Designing an antibody against a Post-SET domain-containing protein

The target was a Post-SET domain-containing protein from Actinomycetota, possibly a single domain of it. Its site combined a stretch of strands with neighbouring helices and loops, offering both hydrophobic and charged side chains. The binder was an antibody Fv. All structures and effects on binding described here were computed, and none was measured.

Target sequence: MEAGQDWERKAFACECSDPSCRELVEITPDEHDFVRRVPNRRVVRVGHADYENERVLMEEPGRFQVVERF

Starting binder: VH: EVQLLESGGGVVQPGGSLRLSCAASGFTDYKDTMNWVRQAPGRGLEWVSAIIGNEGNTYYADSVKGRFTISRDNSKNTLYLQMNSLRAEDTAVYYCAKRVVLSFRLPTGGNFLYWGQGTLVTVSS VL: DIVMTQSPLSLPVTPGEPASISCRSSQSDPNSKNYLPVDWYLQKPGQSPQLLIYLNDLRASGVPDRFSGSGSGTDFTLKISRVEAEDVGVYYCMQEYKHRWTFGQGTRLEIK

Folding the sequences together gives this model.
């Protein structure tokens, strides 16, 4: 798996379960492709995971988490 | 350099109690998922309990729910399993196991990436 | 809970030959299509289990590339392209659902 280069990061909406969340995460196209390969994967701000309904699959410290919904 | 070491196993009568410990070292984040997995003599692996996340949410196999309690002490980097109302079918080697969350920078991750060497619990009359 | 069913339960193999172990999940949650990946673990004689494969097909660090995993939905497979003597042990598949983990009953691989 490749993370890509910092200059390749693009802003995507945080996909957490909080309907009022308007935060963005900056991720590379390669990181985003990893998330999109599986329909139940979501990208969220660190700390926005809903552990009751999701598991944290990946974390890039200080940047984002990838979660999988049950 | 990551090490997990279980202790506290022993022989106990049915209905008795034991407390298992798992000392963890070599980690920078002890708040990710920690697990207990057991293996009865000559049998397969059975997940027992997990403690997950910073808030320490706990989960249990149906066979132990209400009798076993998982907890951790972050100041000691130690995971615990309090086992009450022990039954003969609880006889097993108990492993602690740690999840490592994937990252694009880490070479590997997994649900049970690190395992201790196990501690034997024998429940017999 | 999920039941993970492995086949075969005993697998005698001639060194140098391929081996294949299958694992079937009983999960029936309509929201869990291909989203519940499987890990594979090996327990060598006298040792603690060790991770071989996670997320269906990713090899753990230090695992030789003769090990490969595949599968989707409810059917998962571990393959060893050329079995070596060091591969002897019991192989377990495992799946997580809602923070509960279920191992298969194990497949004992032996050299014939």
């Amino acid at each position: 798996m490749e993370a890509g280069q910092d200059w390749e990061r693009k802003a995507f909406a945080c996909e957490c379960s909080d309907p009022s969340c308007r935060e963005l995460v900056e991720i590379t196209p390669d990181e985003h492709d990893f998330v999109r390969r599986v329909p139940n994967r979501r990208v969220v701000r660190v700390g926005h995971a809903d552990y009751e309904n999701e598991r944290v699959l990946m974390e890039e410290p200080g940047r984002f988490q990838v979660v999988e919904r049950f | 350099e990551v090490q997990l070491l279980e202790s506290g196993g022993g022989v106990v009568q049915p209905g008795g109690s034991l407390r298992l410990s798992c000392a963890a070292s070599g980690f920078t984040d002890y708040k990710d998922t920690m697990n207990w997995v057991r293996q009865a003599p000559g049998r397969g692996l059975e997940w027992v309990s997990a403690i997950i996340g910073n808030e320490g949410n706990t989960y249990y196999a149906d066979s132990v729910k209400g009798r076993f309690t998982i907890s951790r002490d972050n100041s000691k980097n130690t995971l615990y399993l309090q086992m009450n109302s022990l039954r003969a079918e609880d006889t097993a080697v108990y492993y602690c196991a740690k999840r490592v969350v994937l990252s694009f920078r880490l070479p590997t991750g997994g649900n049970f990436l690190y395992w201790g060497q196990g501690t034997l619990v024998t429940v017999s009359s | 809970d999920i039941v993970m069913t492995q086949s075969p339960l005993s697998l005698p193999v001639t060194p140098g030959e391929p081996a294949s172990i299958s694992c079937r999940s009983s999960q029936s949650d309509p929201n869990s299509k291909n989203y519940l990946p499987v890990d594979w673990y090996l327990q060598k004689p006298g040792q603690s289990p060790q991770l071989l494969i996670y997320l269906n097909d990713l090899r753990a660090s230090g695992v030789p590339d003769r090990f490969s995993g595949s599968g989707s939905g409810t059917d998962f497979t571990l393959k060893i392209s050329r079995v070596e003597a060091e591969d002897v042990g019991v192989y377990y598949c495992m799946q997580e659902y809602k923070h509960r983990w279920t191992f298969g009953q194990g497949t004992r691989l032996e050299i014939k």

Numbering runs sequentially along each chain rather than by an antibody convention. Binder residues are marked heavy-chain or light-chain. Each trial was compared with the parent, the best design up to that point.

At the start, heavy-chain CDR-H3 lay along target residues V56 to E60. The light chain touched target V38, P39, N40, Y51, E54, R55, L57 and F70.

Trial 1 combined heavy-chain D32Y+N54P with light-chain N34H, and the variant seemed, by prediction, to bind more strongly than the parent. None of the original residues had a steady target contact. Afterwards only the proline, in CDR-H2, had one, resting against target Y51. Proline rings pair well with aromatic rings, but the three effects could not be separated. This variant became the parent.

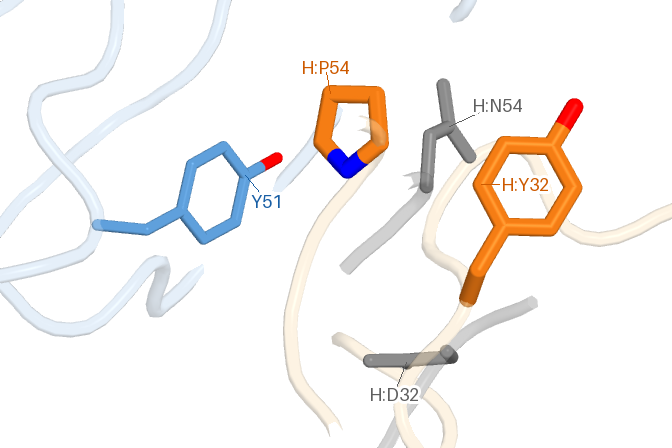
Heavy-chain N54P and D32Y are shown with target Y51, with old side chains gray, new ones orange and target residues blue. These views use one predicted model apiece and draw its polar contacts as dashes; only those that persist from model to model count as bonds in the text.

Trial 2, heavy-chain I52G+F104L, was predicted to reduce affinity sharply. The isoleucine had touched target Y51. The phenylalanine, in CDR-H3, had nestled among target M1, A3, E31, F34, M58, E60 and F64, with a backbone hydrogen bond to E60. The variant could not be placed reliably, and either loss of hydrophobic bulk might have been responsible.

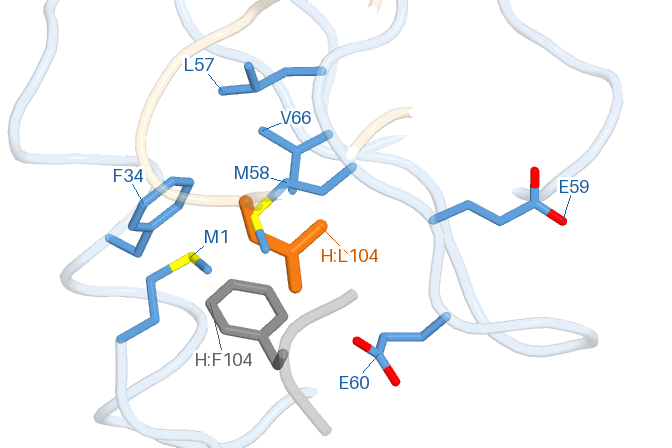
Heavy-chain F104L is laid onto the parent's pose near target M1, F34, M58 and E60.

Trial 3 made heavy-chain R105L, which one would expect to bind far more weakly than the parent. This CDR-H3 arginine had touched target A3 and formed a salt bridge with D6, despite the nearby positive charges of R9 and R63. Leucine cannot form that bridge, which may explain why no dependable pose emerged.

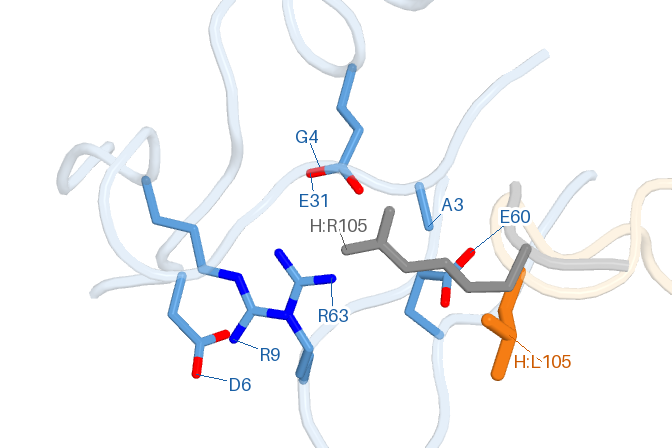
Heavy-chain R105L is shown near target A3, D6, R9 and R63.

In trial 4, heavy-chain R99I appeared to bind much less strongly in the prediction. The arginine, at the base of CDR-H3, had hydrogen-bonded to the backbone of target V56. An isoleucine side chain has no donor, and the variant's position was uncertain, suggesting that this polar link helped anchor the loop.

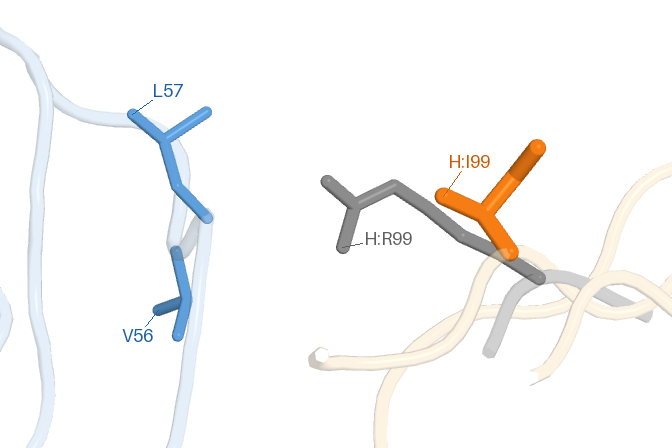
Heavy-chain R99I is shown beside target V56 and L57.

Trial 5, heavy-chain R105E, was computed to be strongly affinity-reducing and gave no trustworthy pose. Glutamate might have suited target R9 and R63, but it would repel D6, the arginine's partner. Together with the leucine result, this suggested that pairing with the acid mattered more than avoiding the target's arginines.

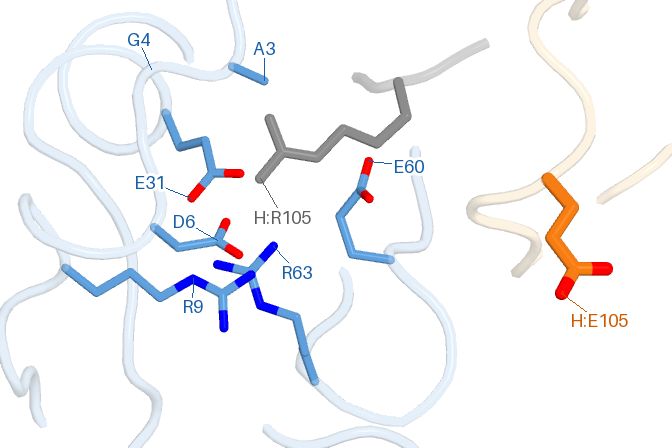
Heavy-chain R105E is laid onto the parent's pose near target D6, R9, E31 and R63.

Trial 6 introduced heavy-chain K31Y, which would be expected to bind far more weakly. The CDR-H1 lysine had only grazed target Y51 and E59, yet the variant had no settled placement. Such light contacts did not explain so large an effect.

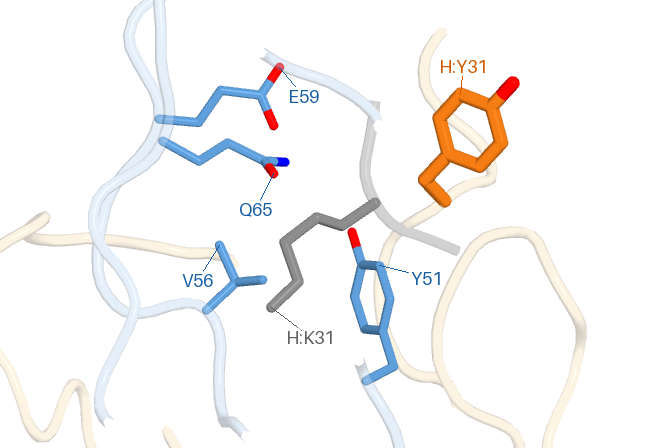
Heavy-chain K31Y is laid onto the parent's pose near target Y51 and E59.

Trial 7 joined heavy-chain Y59F+F104G to light-chain Y35W, and the modelled binding seemed far weaker. Heavy-chain Y59 had brushed target Y51 and E52, while light-chain Y35 had rested on V38. No reliable complex formed. Removing the well-packed phenylalanine ring was a plausible cause, although the other replacements could have contributed.

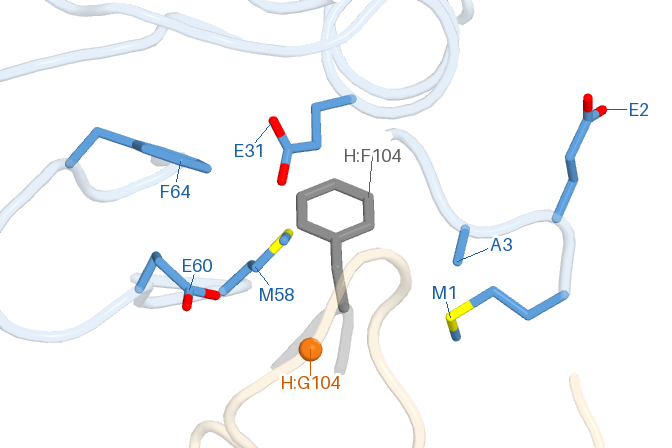
Heavy-chain F104G is shown with target M1, A3, M58 and F64.

Trial 8, light-chain P37T, was predicted to enhance affinity. The CDR-L1 proline had scarcely reached target R55, whereas threonine hydrogen-bonded to it, probably through its hydroxyl. Elsewhere, heavy-chain R105 gained a salt bridge with target E31, and light-chain L55 lost contact with target L57. The added polar contacts apparently outweighed that loss, and the variant became the parent.

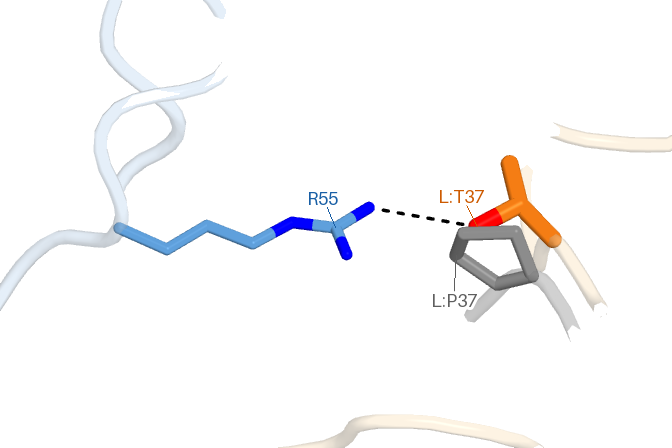
Light-chain P37T is shown beside target R55.

Trial 9 made heavy-chain G53Q, which one would expect to bind about as tightly as the parent. Both residues only skimmed target Y51 from CDR-H2. Heavy-chain E55 took up contact with that tyrosine as heavy-chain I52 lost it, and heavy-chain K31 gained a salt bridge with target E59. These shifts brought no clear advantage, so the parent was kept.

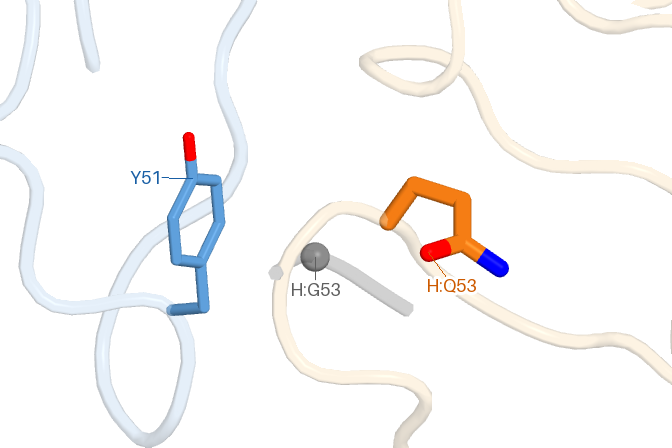
Heavy-chain G53Q is shown beside target Y51.

In trial 10, heavy-chain F104P seemed to bind less strongly in the prediction. Proline still touched target E31, M58 and E60, but lost M1, A3, F34, F64 and the backbone hydrogen bond. Its neighbours adjusted too: heavy-chain L102 reached target F34, heavy-chain S103 lost its bond to E60, and heavy-chain R105 exchanged D6 for E60. The small ring probably filled the pocket too poorly, and may also have constrained the loop.

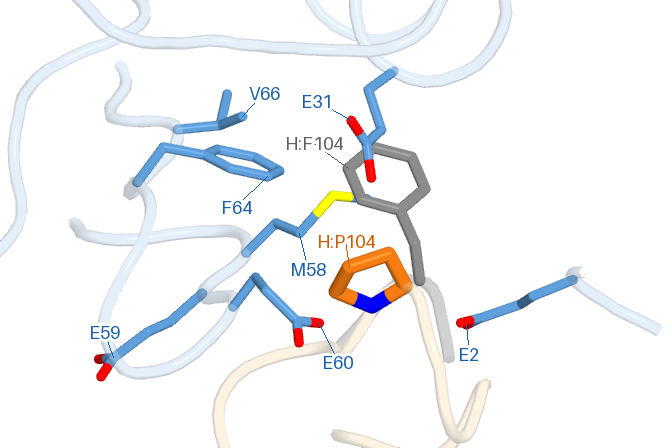
Heavy-chain F104P is shown with target E31, M58, E60 and F64.

Trial 11, heavy-chain S103W+R105W, was computed to lower affinity greatly. The serine had hydrogen-bonded to target E60, and the arginine had bridged to D6 and E31. The variant lacked a credible pose. Two bulky, uncharged rings presumably suited this acidic patch badly, though their effects were not separated.

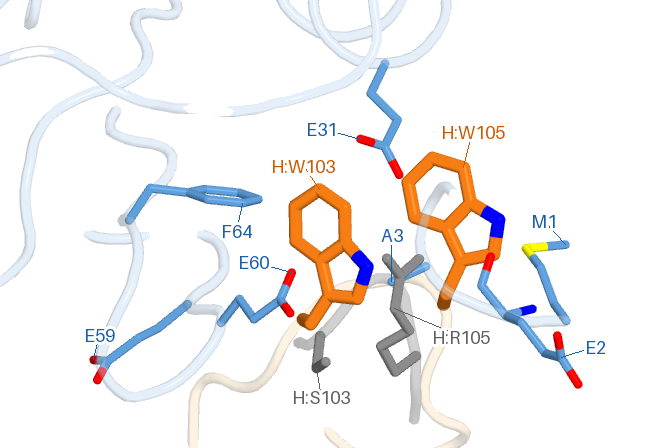
Heavy-chain S103W and R105W are shown near target A3, E31 and E60.

Trial 12 tested light-chain H99N, which would be expected to bind about as tightly as the parent. Like the histidine, asparagine in this CDR-L3 position hydrogen-bonded to the backbone of target Y51 and lay against F70, so either polar side chain seemed adequate. Heavy-chain N57 also gained a hydrogen bond to target E52, but the parent stayed.

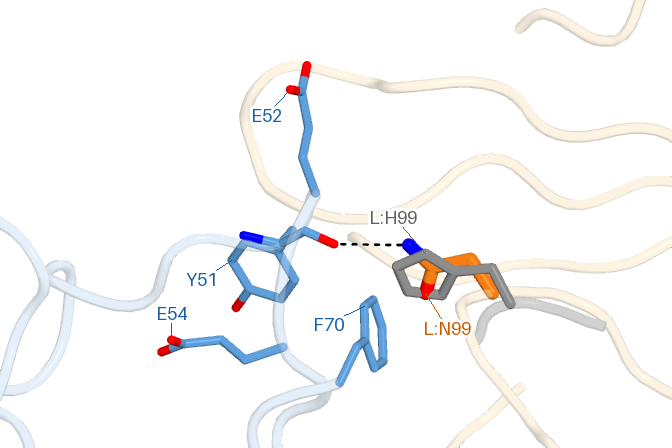
Light-chain H99N is shown with target Y51, E52 and F70.

In trial 13, heavy-chain L102Y+F104N appeared to weaken the modelled binding. The leucine had touched target M58 and made backbone-to-backbone hydrogen bonds with L57 and E59, as neighbouring strands do. In a shifted pose, tyrosine only grazed target E59, E60 and P61, and asparagine only E60. New contacts elsewhere with target E59 and F34 evidently did not make up for the lost pairing and pocket packing.

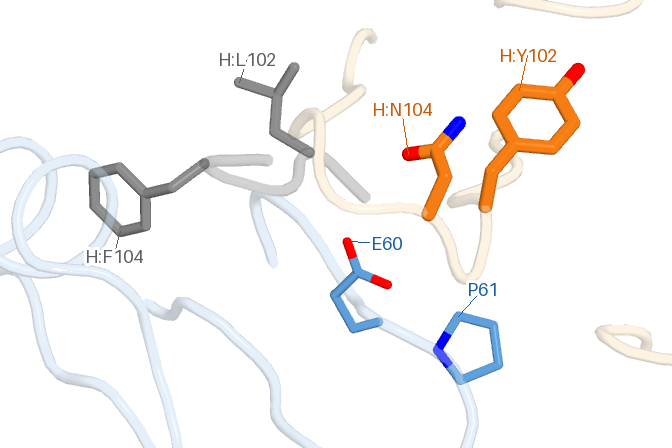
Heavy-chain F104N and L102Y are shown near target E60 and P61, with the parent laid onto the new pose.

Trial 14, heavy-chain L102V+F104L, was a strongly affinity-reducing change in the prediction. Valine kept target M58 and the backbone bond to E59, but lost the bond to L57. Leucine reached only target E31, F34 and M58, and heavy-chain R105 again traded D6 for E60. Hydrophobic character alone was apparently insufficient when both side chains shrank.

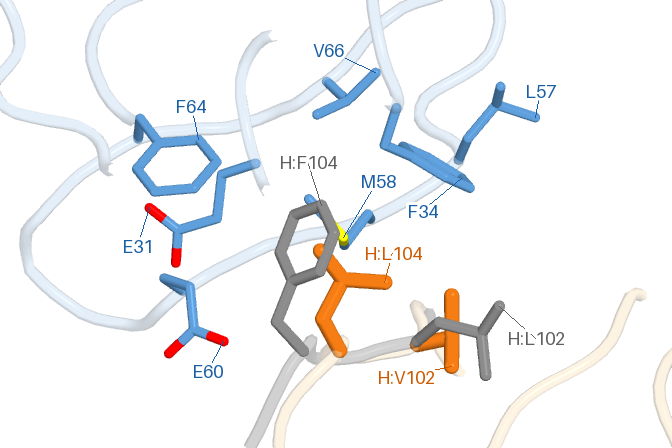
Heavy-chain F104L and L102V are shown with target E31, F34, L57 and M58.

Trial 15 combined heavy-chain Y30D+P54G+R105G, which one would expect to bind far more weakly. Position 30 had no steady contact either way. Glycine 54 only brushed target Y51, and glycine 105 only E60, leaving no bridges to D6 and E31. Light-chain Y35 gained contact with target N40. Earlier trials made the arginine's removal a likely contributor.

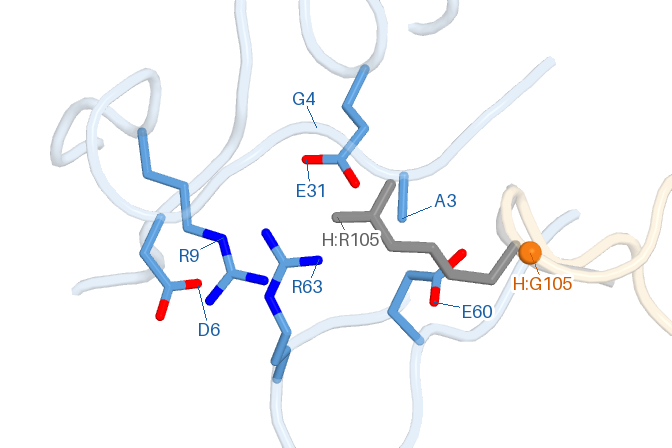
Heavy-chain R105G is shown near target D6, E31 and E60.

Trial 16 paired heavy-chain E55N with light-chain L58Y, and the variant seemed, by prediction, to bind more strongly. Asparagine settled against target Y51, where glutamate had made no steady contact. In CDR-L2, tyrosine kept the leucine's contact with target M1 and added a hydrogen bond to R37, which a leucine side chain cannot make. Heavy-chain L102 also gained packing on target L57, and light-chain L55 on F34. Either replacement could have helped, and both passed into the new parent.

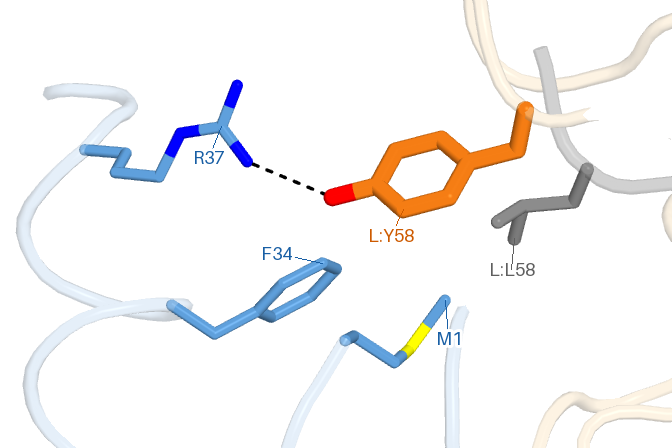
Light-chain L58Y is shown with target M1, F34 and R37.

Trial 17, heavy-chain Y30K+V101I+S103R, was predicted to reduce affinity. Position 30 remained without steady contact, and isoleucine touched target V56, M58 and E59 as valine had. The new arginine formed a salt bridge with target E60 and reached P61, while light-chain Y97 gained F70. However, heavy-chain R105 lost its bridge to target D6, heavy-chain L102 its packing on L57, and light-chain Y58 its contact with M1. The larger side chains may have unsettled the existing fit.

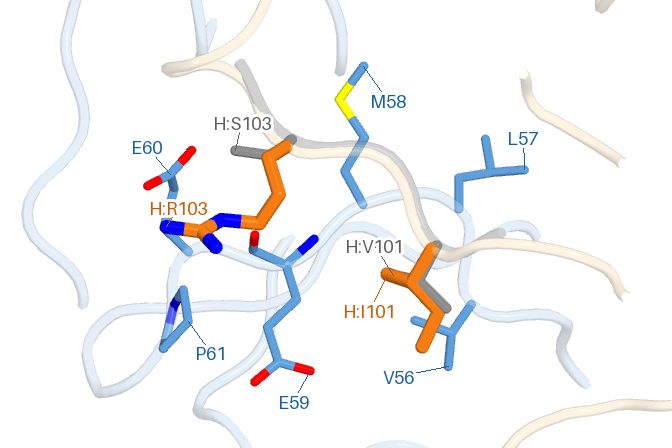
Heavy-chain V101I and S103R are shown along target V56 to P61.

The best design was therefore that of trial 16, carrying heavy-chain D32Y+N54P+E55N and light-chain N34H+P37T+L58Y. It was predicted to bind far better than the starting antibody, with moderate confidence in its interface.

Final binder: VH: EVQLLESGGGVVQPGGSLRLSCAASGFTDYKYTMNWVRQAPGRGLEWVSAIIGPNGNTYYADSVKGRFTISRDNSKNTLYLQMNSLRAEDTAVYYCAKRVVLSFRLPTGGNFLYWGQGTLVTVSS VL: DIVMTQSPLSLPVTPGEPASISCRSSQSDPNSKHYLTVDWYLQKPGQSPQLLIYLNDYRASGVPDRFSGSGSGTDFTLKISRVEAEDVGVYYCMQEYKHRWTFGQGTRLEIK

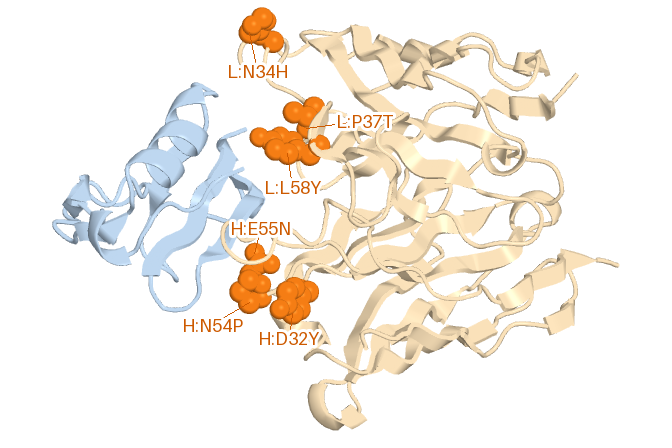
The whole final complex is shown with the target pale blue, the binder pale orange and side chains that differ from the start as orange spheres.

For this target, the predictions favored an intact heavy-chain CDR-H3. That meant R99 bonding to the backbone of target V56, V101 and L102 lying along the strand, and a small polar S103 beside target E60. It also meant the aromatic F104 filling the pocket around target F34, M58 and F64, and the positive R105 meeting D6 and E31.

Around that core, the predictions favored threonine at light-chain 37, near target R55, although its hydrogen bond was not evident in the final model. With less certain individual credit, they favored proline and asparagine at heavy-chain 54 and 55 against target Y51, and tyrosine at light-chain 58 reaching R37. Light-chain 99 accepted histidine or asparagine. They argued against shrinking heavy-chain F104, removing the charge of heavy-chain R99 or R105, placing tyrosine at heavy-chain 31, and adding bulk to CDR-H3 at the expense of existing contacts.